# Side-chain changes in a minibinder against universal stress protein UspA

Target, UspA from Actinomycetota (possibly a single domain): MGAIAVGVDGSDRSVPALEWAAKEAAAHGHVLRVYTAWSIPVTALSPGGMPAPYPIDELESDGRAAQDAVIAKAEMPADLVIEHHVVEGGPRAVLLDAAKTADLLVIGSRGHGGFAGLLLGSVGNQITGHTNCPVVVVPTAHH

Starting minibinder, 63 residues: SEDERRIRKLVEKLAEADGEEAEEVAKELIELIEESRYVLIVTPNDEKMKKVHDILIRYLLNN

Co-folded model of the target and the binder:
């Protein structure tokens, strides 16, 4: 069973990329790995900021709630196998690491618009899923 | 289509761009796929496409 990794940041703008990835995963019998990154806010360490201990478990829990909210808004195929990944780190580091074990990395673009589909580029190698997997950029939707 | 040709030209330009120019080309490409509603797939199967792949991921994940 292959895997499709998709990045979700908790905003409604993540929904189009999530729906595209879910449809693709279901069509190919792949698992959908949904990644959301979280990190300790820099301002939590500033003397002039709001310096208080910030429980790590609450940061992770908040990240999962944001991910669940986006998933709840998305149209998800039945029988789709979904893995929830809420990972400490910057979004780039988390998704690049996710791509090492995925067959496809899906990321939303930023902006407005609806949906249209045209695949550009080509699959040059077999699906290896371990180095430099293809990246899919999905236009964001606005409702 | 005209949009497809424009996208392909920007991908080629991105493959040759560096630094600030690469950022500006990536922004233009993303804006065009948003306007045209195209889904862009970049397979890093040669040195040019590996460069395009890296720049796009960097641009998209910094925003």
């Amino acid at each position: 069973m292959g895997a499709i990794a998709v990045g979700v940041d908790g905003s409604d703008r993540s929904v189009p990329a999530l729906e595209w990835a879910a449809k693709e995963a279901a069509a190919h019998g792949h698992v959908l790995r949904v990644y959301t990154a979280w990190s300790i806010p820099v301002t939590a360490l500033s003397p002039g900021g709001m310096p208080a201990p910030y429980p790590i478990d609450e940061l992770e829990s908040d990240g999962r709630a944001a991910q669940d909210a986006v998933i709840a808004k998305a149209e998800m195929p039945a029988d789709l196998v979904i893995e929830h990944h809420v990972v400490e780190g910057g979004p780039r580091a988390v998704l690049l690491d996710a791509a090492k074990t995925a067959d496809l990395l899906v990321i939303g673009s930023r902006g407005h618009g609806g949906f249209a589909g045209l695949l550009l580029g080509s699959v040059g190698n077999q699906i290896t899923g371990h180095t430099n997997c293809p990246v899919v950029v999905v236009p964001t939707a606005h409702h | 289509s005209e949009d497809e040709r424009r996208i392909r030209k920007l991908v080629e330009k991105l493959a040759e761009a560096d630094g600030e120019e690469a950022e500006e080309v990536a922004k233009e490409l993303i804006e065009l796929i948003e306007e045209s509603r195209y889904v862009l797939i970049v397979t890093p199967n040669d040195e040019k496409m590996k460069k395009v792949h890296d720049i796009l991921i960097r641009y998209l994940l910094n925003n």

The site centred on a target strand, V135 to V138, which paired with binder residues L40 to V42. The binder's third helix lay against target R92, L95, L96 and I107, and its second helix met the loops bearing target S109, R110 and T140.

All structures and outcomes here are model predictions, and none was tested experimentally. Each trial changed binder residues in the parent, the best design up to that point, and changes were carried forward only where stated.

## Trial 1: E4K, E34V and R37K

The E4K/E34V/R37K variant was predicted to bind less strongly than the parent, and it had no reliable pose. Binder E34 had hydrogen-bonded to target S109 and T140, which a valine side chain cannot do. Binder R37 had also contacted target P139 and T140, while E4 had no stable contact, so the cause was not isolated.

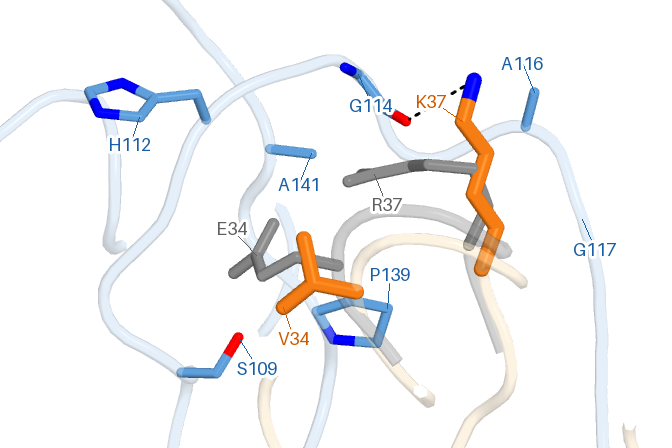
E34V and R37K near target S109 and P139, with old side chains gray, new ones orange and target residues blue. The close-ups each come from a single predicted structure, whose polar contacts are dashed; the text follows the consensus of the predictions, so the two can differ.

## Trial 2: E4G and L61Y

The E4G/L61Y variant was predicted to bind the target worse, and its placement was uncertain. Binder L61 had rested against target R92, L95 and I107, where tyrosine may have been too bulky. Glycine at position 4 could also have weakened the first helix.

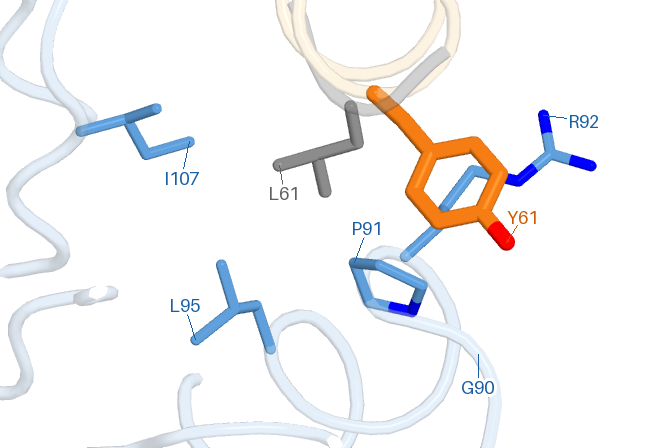
L61Y overlaid on the parent's pose, beside target R92, L95 and I107.

## Trial 3: I41V and L61N

Against the target, the I41V/L61N form performed worse than the parent in the prediction. No dependable pose emerged. Valine shortened the side chain that had met target V136, while asparagine brought a polar amide to the largely nonpolar patch at target L95 and I107. Either could have contributed.

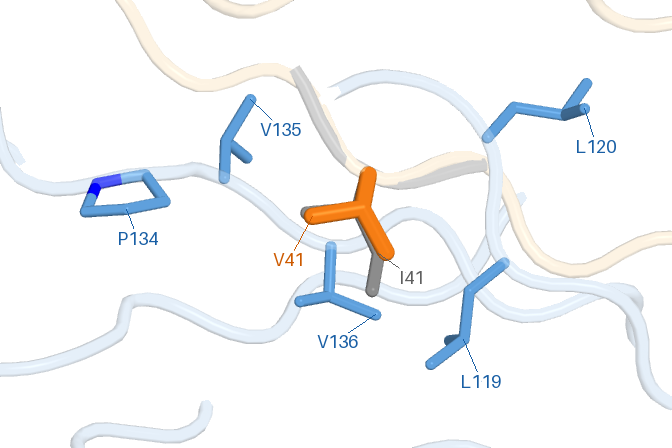
I41V overlaid on the parent's pose, near target P134, V135 and V136.

## Trial 4: I7T, Y38R and N63T

Here I7T, Y38R and N63T together raised predicted binding, and the variant became the parent. Binder T7 made no stable contact, R38 grazed target V137 and P139 as tyrosine had, and T63 newly brushed target H112. The pose shifted, and binder R37 lost its packing on target P139 and its hydrogen bond to the T140 backbone. These contacts did not explain the gain.

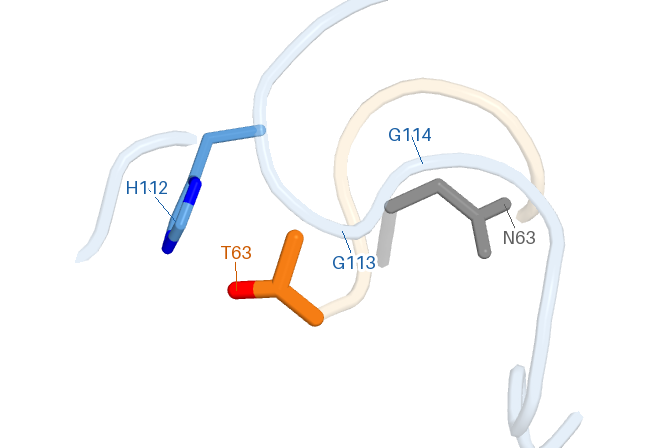
N63T near target H112, G113 and G114, with the old binder overlaid on the new pose.

## Trial 5: I30L and Y59F

The I30L/Y59F variant was expected to bind about as strongly as the parent and was not kept. Leucine at position 30 only grazed target S109, against which isoleucine had packed. Binder F59 settled against target F115 and L118, whereas tyrosine had merely brushed L120. A loss and a gain may have cancelled.

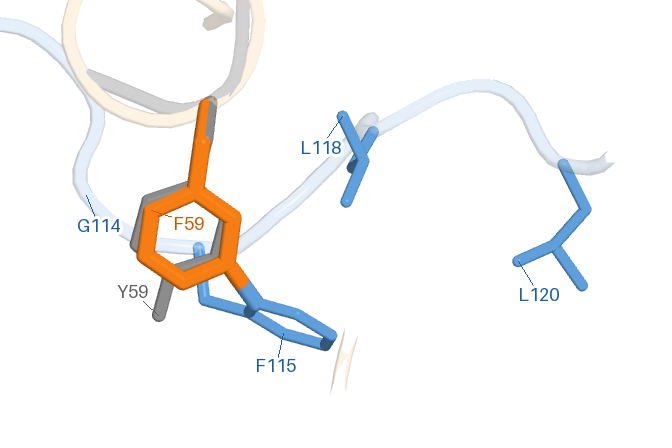
Y59F beside target F115, L118 and L120.

## Trial 6: L40I

The L40I variant was predicted to bind the target worse. Isoleucine kept the backbone hydrogen bond to target V137 and added packing on target L118, L120 and V137. However, the pose shifted. The binder's first helix gained contacts with target L118 and L120, but binder I30 left target S109, and binder E34 lost its salt bridge to target R110 and a hydrogen bond to T140. The added nonpolar contact apparently did not make up for these losses.

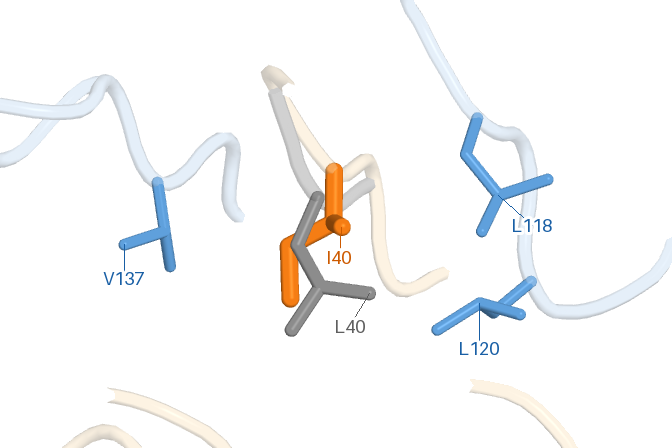
L40I near target L118, L120 and V137, with the old binder overlaid on the new pose.

## Trial 7: I30S

Against the target, the I30S form was computed to perform worse than the parent. Serine replaced packing on target S109 with a hydrogen bond to its backbone. The pose moved, and binder E34 lost both its packing on target S109 and its salt bridge to R110. A larger nonpolar residue at position 30 may therefore have helped to position E34.

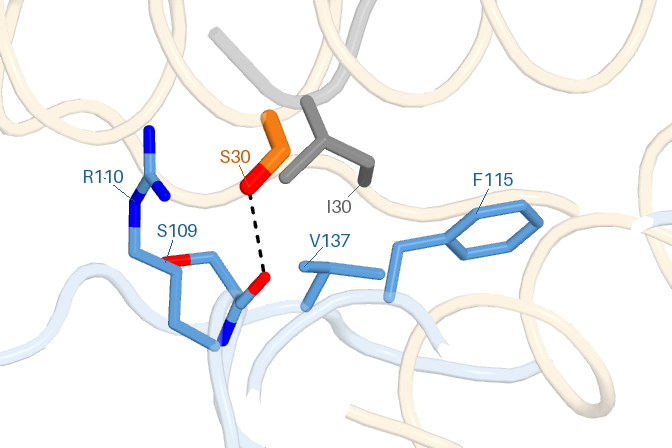
I30S beside target S109 and R110.

## Trial 8: E34W, K51V and I57V

Here E34W, K51V and I57V sharply lowered predicted binding and left the pose unresolved. Tryptophan removed the carboxylate that had engaged target S109, R110 and T140, and valine shortened binder I57, which had met target L96 and V135. Binder K51 had no stable contact. Disturbing two parts of the interface at once may explain the size of the drop.

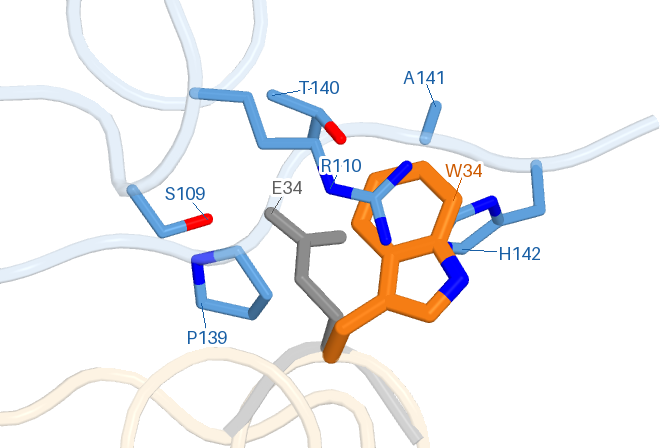
E34W overlaid on the parent's pose, among target S109, R110, P139 and T140.

## Trial 9: I33G, Y59I and L60P

The I33G/Y59I/L60P variant was predicted to bind less strongly, and it could not be placed reliably. Binder L60 had packed against target I107, S109 and V137, whereas I33 and Y59 had made only glancing contacts. Glycine and proline both tend to destabilize helices, so the binder's fold may also have suffered.

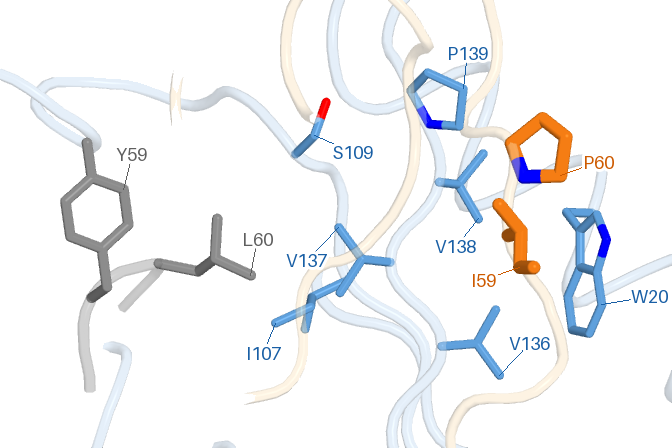
L60P and Y59I overlaid on the parent's pose, near target I107, S109 and V137.

## Trial 10: L61F

The L61F variant was predicted to bind the target worse and gave no trustworthy pose. This single change kept position 61 nonpolar, suggesting that the space beside target R92, L95 and I107 suited the shape of leucine better than a rigid ring.

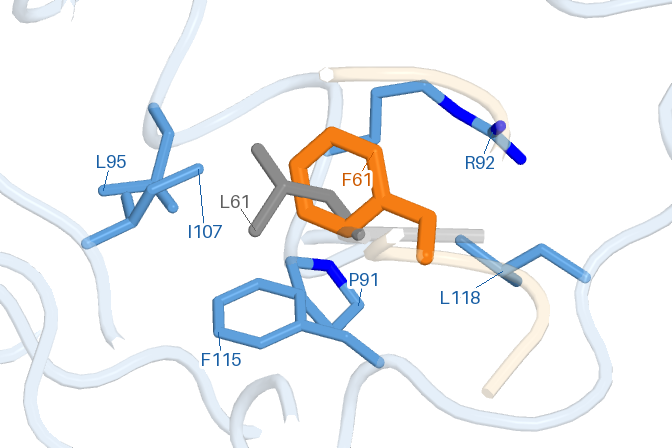
L61F beside target R92, L95 and I107.

## Trial 11: E34Y, R37L and L40Q

Against the target, the E34Y/R37L/L40Q form was computed to perform far worse than the parent. Its pose was undetermined. Tyrosine could not reproduce the salt bridge from binder E34 to target R110, and glutamine put a polar side chain on the strand paired with target V137. Binder R37 had only skimmed target P139 and H142, making its loss a less obvious cause.

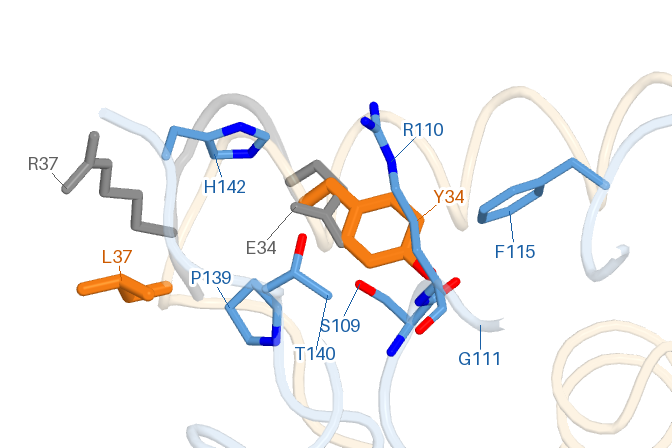
E34Y and R37L overlaid on the parent's pose, near target S109, R110 and P139.

## Trial 12: E34I, R37S and R58T

Here E34I, R37S and R58T lowered predicted binding, and the pose shifted. Binder I34 still touched target R110 and made a backbone hydrogen bond to H142, but the salt bridge and the bonds to target S109 and T140 were gone. Binder S37 grazed target P139. Threonine at position 58 removed a positive charge near target R92 and hydrogen-bonded to that residue instead of Q126, which apparently did not offset the losses.

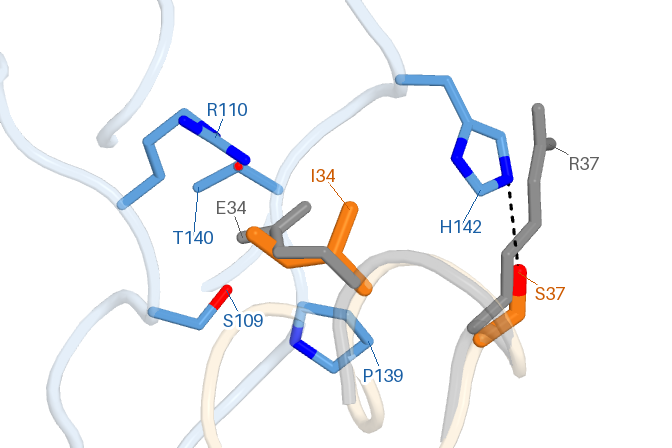
E34I and R37S near target S109, R110, T140 and H142.

## Trial 13: I33L and N62G

The I33L/N62G variant was predicted to bind more strongly, and it became the parent. Binder L33 packed against target V137, which isoleucine had only grazed. Position 62 traded packing on target L118 for a backbone hydrogen bond to target R92, perhaps helped by the flexibility of glycine. Binder Y59 also reached target G114, while I57 lost target V135. Neither change could be credited alone.

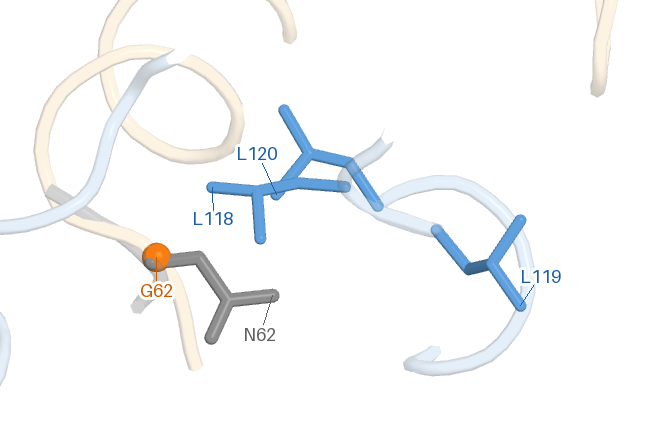
N62G near target L118, L119 and L120.

## Trial 14: R58D

The R58D variant was predicted to bind the target about as well as the parent and was not retained. Aspartate turned a like-charge pairing with target R92 into a salt bridge but gave up arginine's packing on target I127. The two effects may have balanced, or the charge may have mattered little.

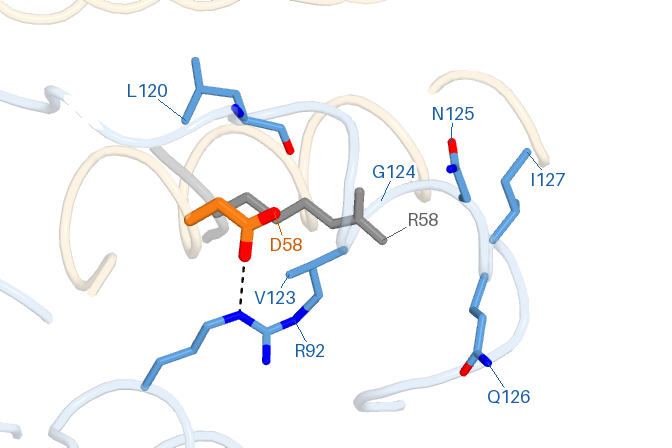
R58D near target R92 and I127.

## Trial 15: I57F

Against the target, the I57F form performed worse than the parent in the prediction. Isoleucine had contacted target L96, and phenylalanine extended to R92, L95 and L105 as well. The pose shifted, however, and binder Y59 lost target G114, suggesting that the ring fitted only by displacing the helix.

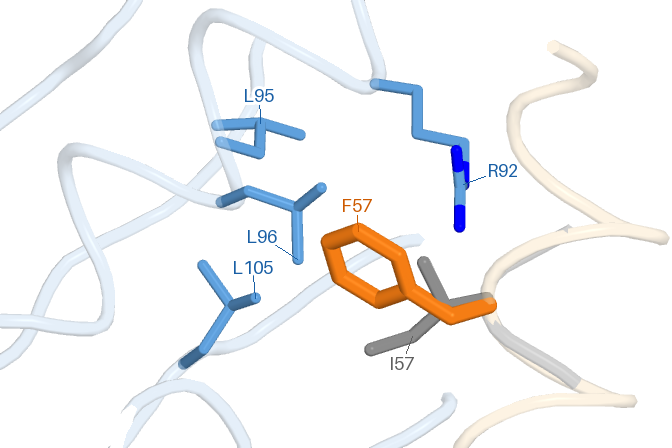
I57F among target R92, L95, L96 and L105, with the old binder overlaid on the new pose.

## Trial 16: L61K

Here L61K greatly lowered predicted binding, and no reliable pose remained. Lysine brought a positive charge to a position that had faced target R92 and the nonpolar L95 and I107. Repulsion and the cost of burying a charge were both plausible causes.

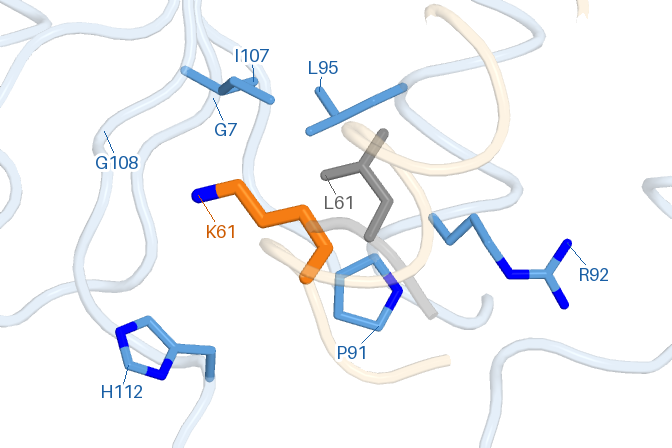
L61K near target R92, L95 and I107.

## Trial 17: I41T

The I41T variant was expected to bind much more strongly, and it became the parent. Isoleucine had packed against target W20 and V136, and threonine kept only the V136 contact. Threonine is smaller and more polar but retains the β-branching that suits a strand. The contacts did not account for so large a gain.

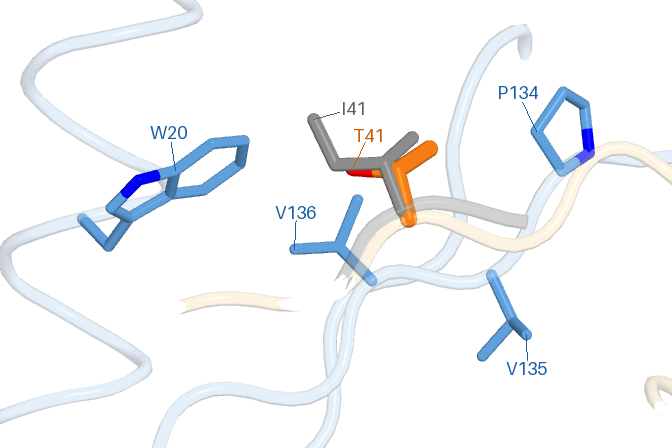
I41T beside target W20 and V136.

## Trial 18: L33Q and K50Q

The L33Q/K50Q variant was predicted to bind the target far worse. Binder Q33 kept contact with target V137, hydrogen-bonded to its backbone and reached P139, while Q50 newly brushed target H130 to N132. Binder E34 gained a bond to the target T140 backbone but lost packing on S109, and binder V39 lost target V138. Burying an amide beside the paired strands may have been costly, although K50Q was not tested separately.

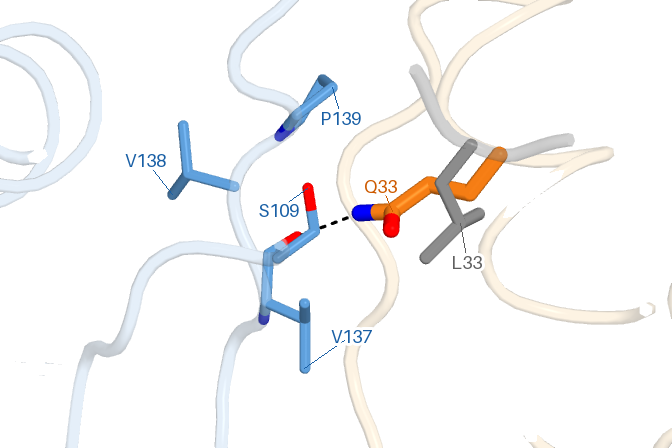
L33Q beside target V137, V138 and P139.

## Trial 19: L60F

Against the target, the L60F form was computed to perform far worse than the parent. Phenylalanine still met target I107 and V137 but lost leucine's contact with S109. That small difference hardly explained the drop, though the ring may have fitted poorly.

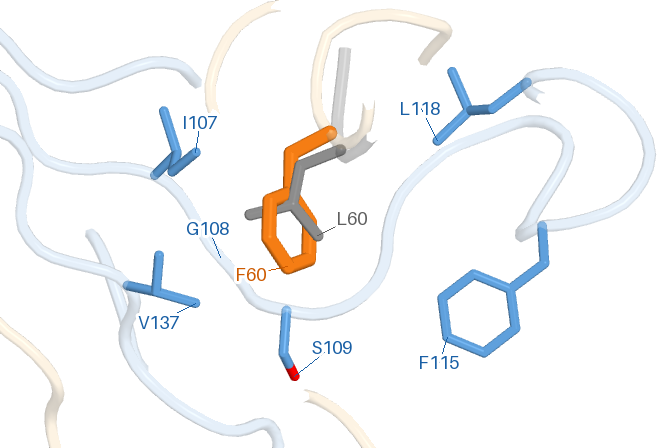
L60F near target I107, S109 and V137.

## The final design

The best design came from trial 17 and carried I7T, I33L, Y38R, I41T, N62G and N63T. It was predicted to bind far better than the starting design, with a confidently modelled interface.

Final sequence: SEDERRTRKLVEKLAEADGEEAEEVAKELIELLEESRRVLTVTPNDEKMKKVHDILIRYLLGT

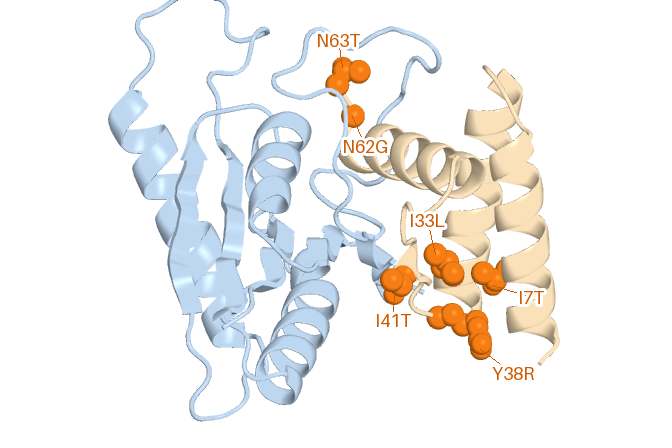
The final complex, with the target pale blue, the binder pale orange and side chains that differ from the start as orange spheres.

## What the target wants from a binder

The predictions favored a binder strand paired with target V135 and V137 through the backbones of binder V42 and L40. Leucine was preferred to isoleucine at position 40, and threonine strongly preferred to isoleucine at 41. Binder V39, T43, P44 and H53, never varied, flanked this pairing.

On the third helix, the predictions favored I57, L60 and L61, aliphatic side chains facing target L95, L96, I107 and V137. Phenylalanine lowered predicted binding at each position, as did lysine at 61. Position 58 tolerated either charge.

On the second helix, they favored a sizeable nonpolar residue at 30, leucine at 33 against target V137, and glutamate at 34 to engage target S109 and R110. The evidence at 33 and 34 came from combined changes, but every variant that replaced E34 or loosened its hold on these residues fared worse. Overall, the predictions argued against rings in place of the packed aliphatic residues, a charge on the nonpolar patch, and extra contacts gained at the expense of existing ones.